User: The target is a response regulatory domain-containing protein from Bacteroidota.

Target sequence: MSNKDILVIDDSNTNLVLLESLFKSNGYRVSSSTNGREGLESVSKNIPDLIYLDLKMPEVDGFDFIKELRKNKDYKDIPVVILSAISDRETIIRSIELGVVEYLTKPLDIEKIIQLTKNILSR

Starting nanobody: EVQLVESGGGLVQAGGSLRLSCVASGITFGDYAKAWYRQPPGNERDWVATILEGFSAYADSVKGRFTVSRDNAKNTLYLQMNSLEPEDTATYYCWDRARRIWGQGTLVTVSS

Expert: All structures and effects of sequence changes here come from computational prediction, not measurement.

User: Binder R97 forms a salt bridge with target D77, hydrogen-bonds to the backbone of K76 and G99, and lies against G99, V101 and the like-charged R70. What does R97->Y do?

Expert: Predicted binding is far weaker than for the starting design. The variant cannot be placed reliably, so its contacts are unknown. Tyrosine probably cannot replace arginine's charged, polar network.

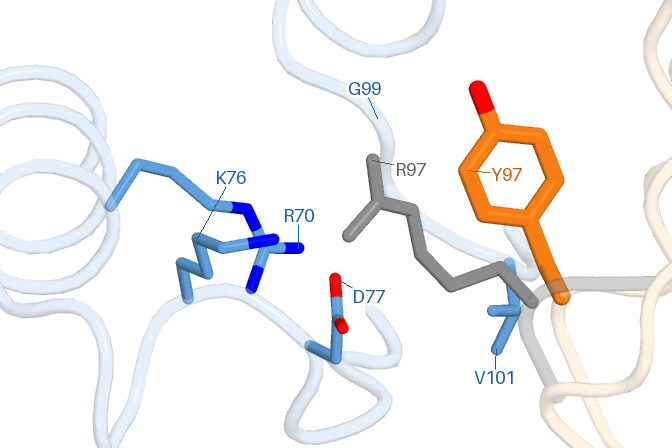
R97->Y overlaid on the earlier pose, with the old side chain gray, the new one orange, and target R70, K76, D77, G99 and V101 blue. These views use one predicted model apiece and draw its polar contacts as dashes; the text goes by what most predictions agree on, which may be fewer bonds.

User: Binder E53 in CDR2 sits near another negative charge, target E102. What about E53->K?

Expert: Computed binding goes up, making this the best design so far. K53 forms a salt bridge with target E102 and a hydrogen bond to the Y103 backbone. Turning repulsion into attraction likely helps.

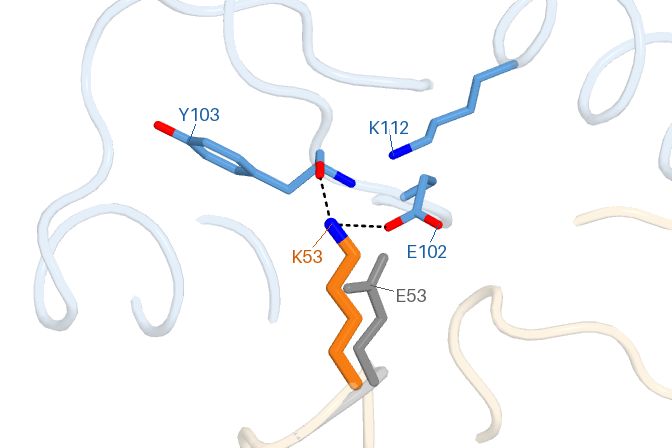
E53->K beside target E102, Y103 and K112.

User: Binder A98 in CDR3 touches target V101 and I120. How does A98->V fare?

Expert: It scores far below the best design so far. Valine meets target V101, L116 and N119 in a shifted pose. Binder A33 trades its backbone bond with target V101 for one to E102, and the K53 salt bridge disappears. The added bulk may displace the binder in this setting.

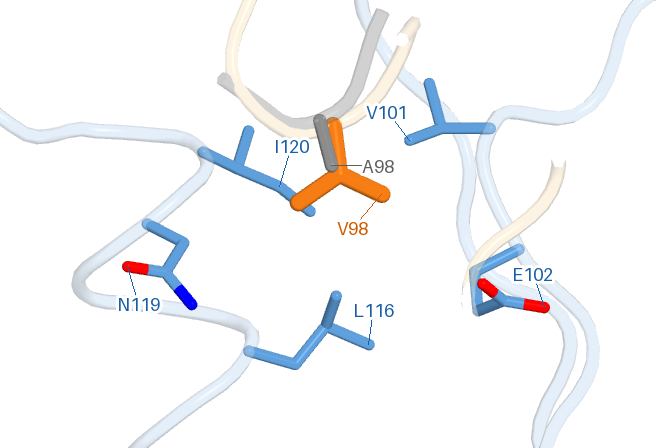
A98->V in the new pose, with target V101, E102, L116, N119 and I120.

User: Binder R99 hydrogen-bonds to the side chain and backbone of target N119. What happens with R99->S?

Expert: The variant is a much poorer predicted binder, with no dependable placement on the target. Serine is probably too short to make those bonds.

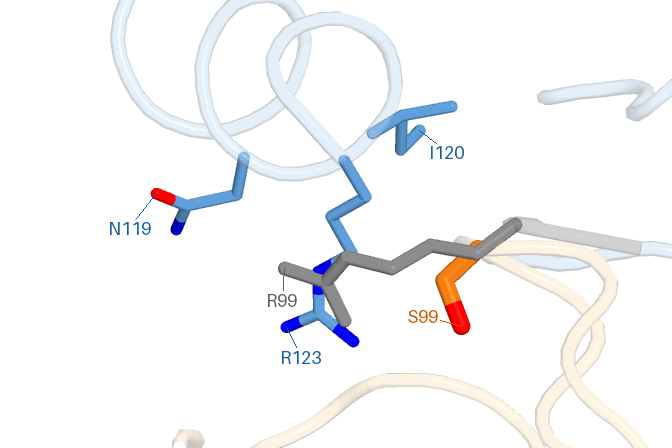
R99->S near target N119, I120 and R123.

User: Binder R97 still pairs with target D77 and contacts R70, K76, G99 and V101. And R97->A?

Expert: Computed binding drops sharply. Alanine keeps only target V101, while binder A98 loses that contact and R99 loses its bond to the target's N119 backbone. Removing arginine alone seems to loosen CDR3.

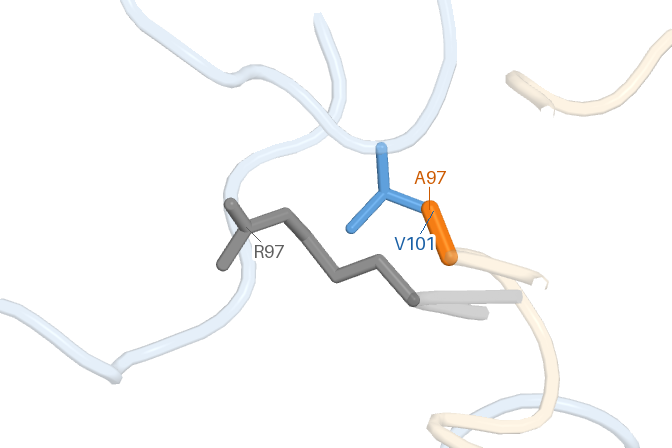
R97->A in the new pose, beside target V101.

User: Suppose G54->E, R97->A and A98->V come together. Binder G54 has no stable contact, R97 has its network around target D77, and A98 touches target V101 and I120.

Expert: Predicted binding is stronger, and all three join K53 in the best design so far. A97 touches target V101, V98 rests against N119 and I120, and E54 finds no lasting partner. Binder Y32 moves from target L116 to E102, K53 settles against target Y103, and R99's backbone bonds to target R123.

Both CDR3 replacements do badly alone, so their effects depend on context. A smaller residue 97 might make room for valine, or E54 might act indirectly; no single replacement can take the credit.

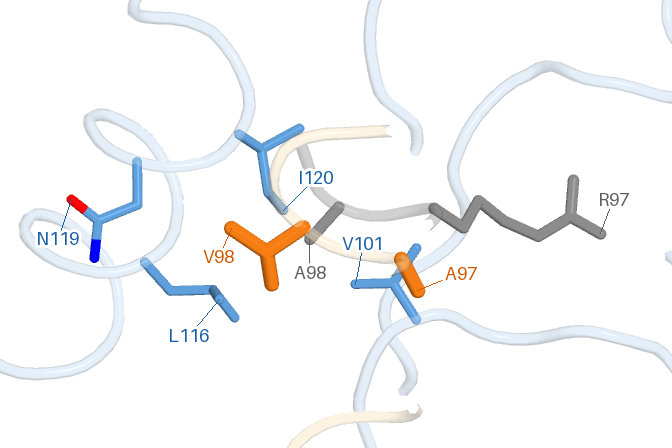
R97->A and A98->V in the new pose, with target V101, L116, N119 and I120.

User: What about K53->S, A57->H and V98->W? Binder K53 engages target E102 and Y103 near K112, A57 touches target I96, and V98 meets target N119 and I120.

Expert: This variant scores below the best design so far. The pose moves: S53 hydrogen-bonds to target E102 and K112, H57 meets R89 and I92, and W98 reaches P79, V101, I120 and R123. Binder F55 loses target R89 and I92. The larger rings may force this rearrangement, though the three effects cannot be separated.

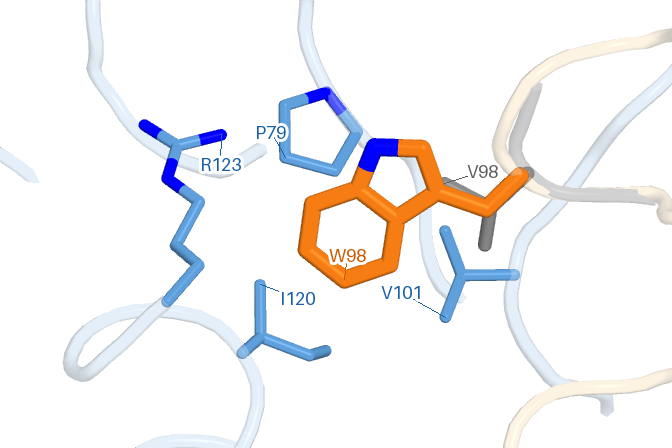
V98->W in the new pose, with target P79, V101, I120 and R123.

User: Binder D31 grazes target E102, F55 lies against target R89, I92 and I93, and A57 touches I96. What do D31->H, F55->H and A57->N do?

Expert: Computed binding goes down. H31 still grazes target E102, H55 keeps R89 and I92 but loses I93, and N57 meets I93 and I96. More polar side chains may suit this isoleucine-rich helix less well, although D31->H could also contribute.

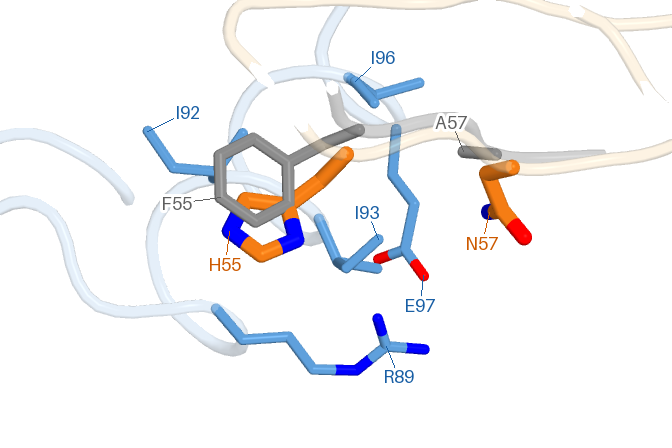
F55->H and A57->N with target R89, I92, I93 and I96.

User: Binder V98 rests on target N119 and I120. How about V98->S?

Expert: Predicted binding is much weaker. S98 makes a backbone hydrogen bond with target I120, but binder A33 loses both its backbone bond and its packing with target V101. Valine's nonpolar bulk may help keep the binder seated.

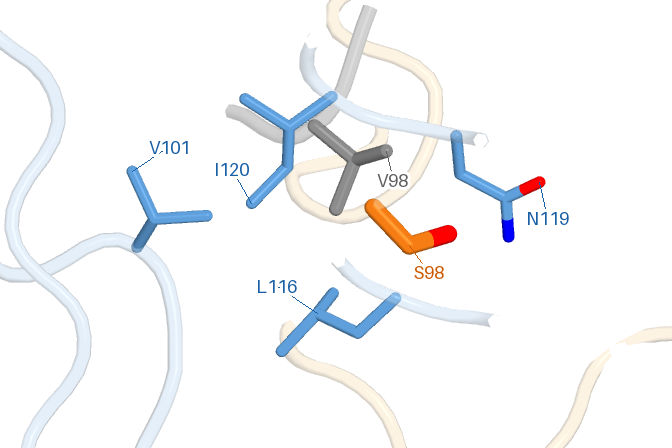
V98->S with target V101, L116, N119 and I120.

User: Binder S56 only brushes target I93 and I96. What does S56->R change?

Expert: Computed binding is essentially unchanged, so S56 stays. Arginine brushes target I93, and binder K53 stops packing against target Y103. Position 56 seems peripheral.

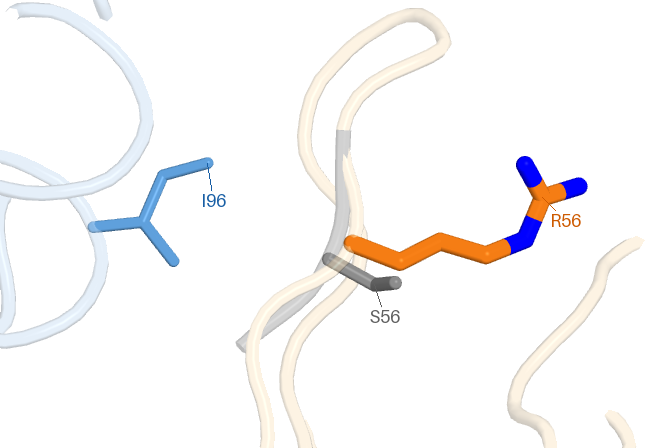
S56->R near target I96.

User: Consider Y32->F, F55->Y and V98->L. Binder Y32 contacts target E102, F55 contacts R89, I92 and I93, and V98 contacts N119 and I120.

Expert: The result is a far poorer predicted binder. Y55 and L98 keep the same partners, but F32 only skims target V101 and E102, and binder R99 loses its backbone bond to target R123. Looser contact at 32 may matter, but it is not isolated here.

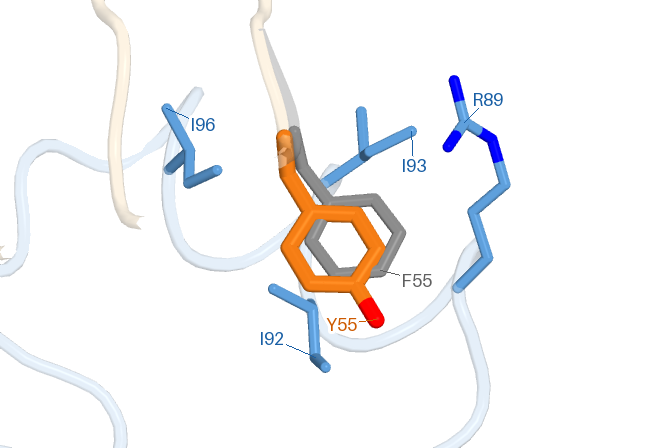
F55->Y with target R89, I92, I93 and I96.

User: Binder D31 in CDR1 has just a glancing contact with target E102. What about D31->Y?

Expert: It scores far below the best design so far. Tyrosine's contact is equally slight, and binder R99 loses its bond to target R123. The local contacts do not explain so large a drop.

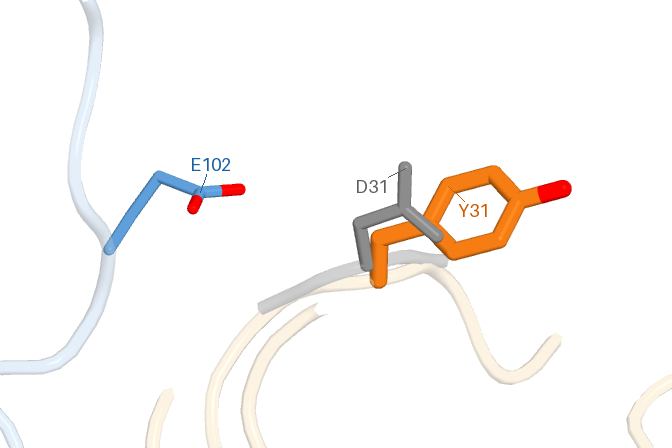
D31->Y beside target E102.

User: And Y32->F, S56->H and V98->I? Binder Y32 lies on target E102, S56 brushes I93 and I96, and V98 touches N119 and I120.

Expert: Computed binding falls steeply. F32 turns to target L116, H56 brushes I93, and I98 adds V101 to valine's partners. Binder K53's packing on target Y103 and R99's bond to target R123 are lost. Both variants carrying Y32->F also enlarge residue 98, so either change could be responsible.

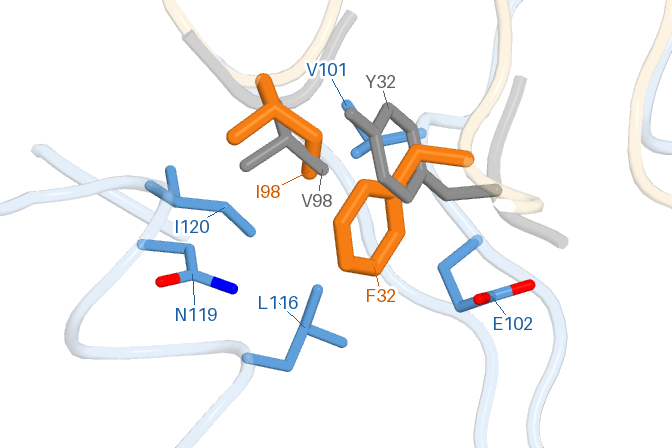
V98->I and Y32->F with target V101, E102, L116, N119 and I120.

User: Binder L52 in CDR2 nestles against target I96 and E102. How does L52->W fare?

Expert: Predicted binding is far weaker, and no trustworthy arrangement emerges. Tryptophan is probably too large for this spot between the target's helix and strand.

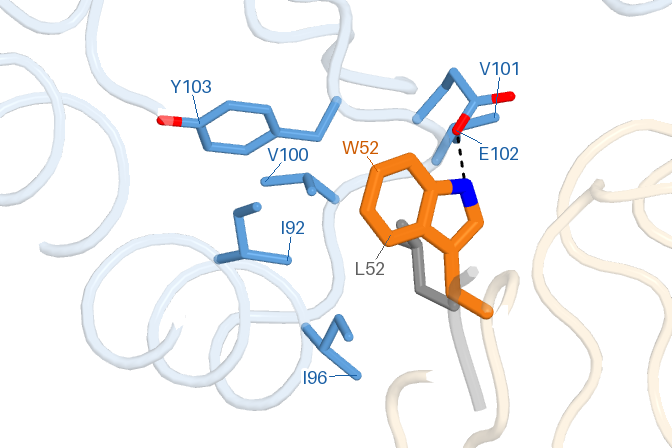
L52->W with target I92, I96 and V100 through Y103.

User: Binder A33 in CDR1 touches target V101 and pairs with it backbone to backbone. What follows from A33->L?

Expert: This is a much poorer predicted binder. Leucine still touches target V101, but the backbone bond is gone, as are binder L52's contact and K53's salt bridge with target E102. The longer side chain likely holds the binder away from the strand.

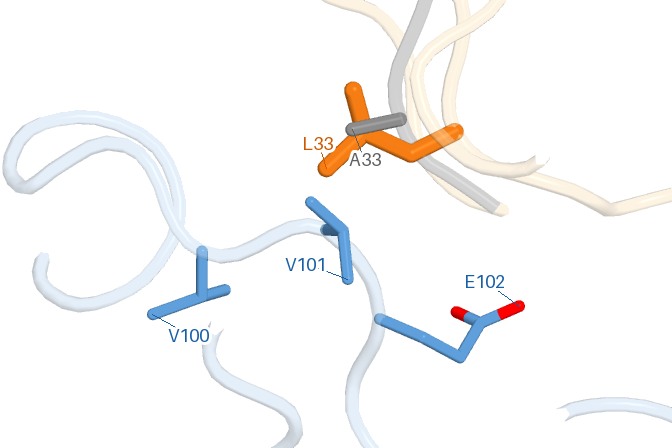
A33->L with target V100, V101 and E102.

User: Binder K53 forms a salt bridge with target E102, touches Y103 and bonds to its backbone, and sits near K112. What does K53->Q do?

Expert: Computed binding goes up, and Q53 is kept. Glutamine hydrogen-bonds to target E102 and the Y103 backbone. Near both E102 and K112, either charge meets some repulsion, so a neutral side chain long enough to keep these bonds plausibly fits better.

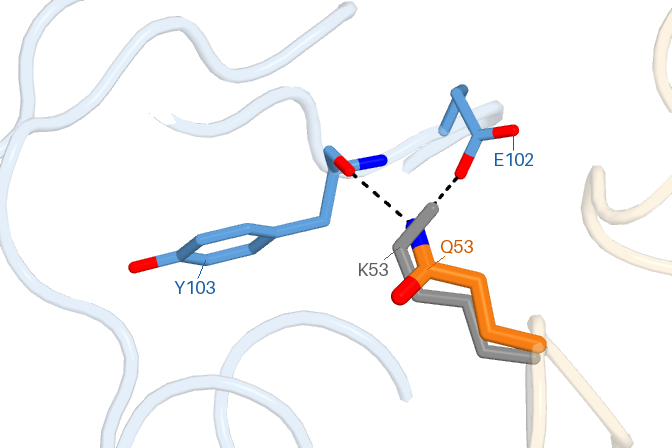
K53->Q with target E102 and Y103.

User: Which design is best overall?

Expert: The one carrying E53->Q, G54->E, R97->A and A98->V. Its predicted binding is far stronger than the starting design's, and its interface is modelled with confidence.

Final sequence: EVQLVESGGGLVQAGGSLRLSCVASGITFGDYAKAWYRQPPGNERDWVATILQEFSAYADSVKGRFTVSRDNAKNTLYLQMNSLEPEDTATYYCWDAVRRIWGQGTLVTVSS

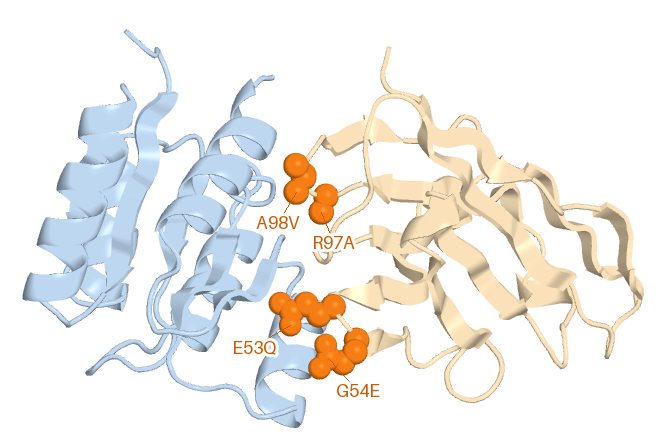
The final complex, with the target pale blue, the binder pale orange, and side chains that differ from the start as orange spheres.

User: What does this target want from a binder?

Expert: Along the target's V101 to Y103 stretch, the predictions favor a small binder A33 that allows backbone pairing, a medium-sized L52 and a neutral, hydrogen-bonding Q53, probably with Y32 alongside. On the target helix bearing I92, I93 and I96, they appear to favor nonpolar binder residues such as F55 and A57.

Near target N119 to R123, they favor a compact, nonpolar binder V98, in company with A97 and E54, and a long, polar R99. In the final design, binder R99 bonds to target S122, and binder R100 to the target's I120 backbone.

The predictions argue against bulk at binder positions 33 and 52, serine at 98 or 99, tyrosine at 31, and making either R97->A or A98->V alone.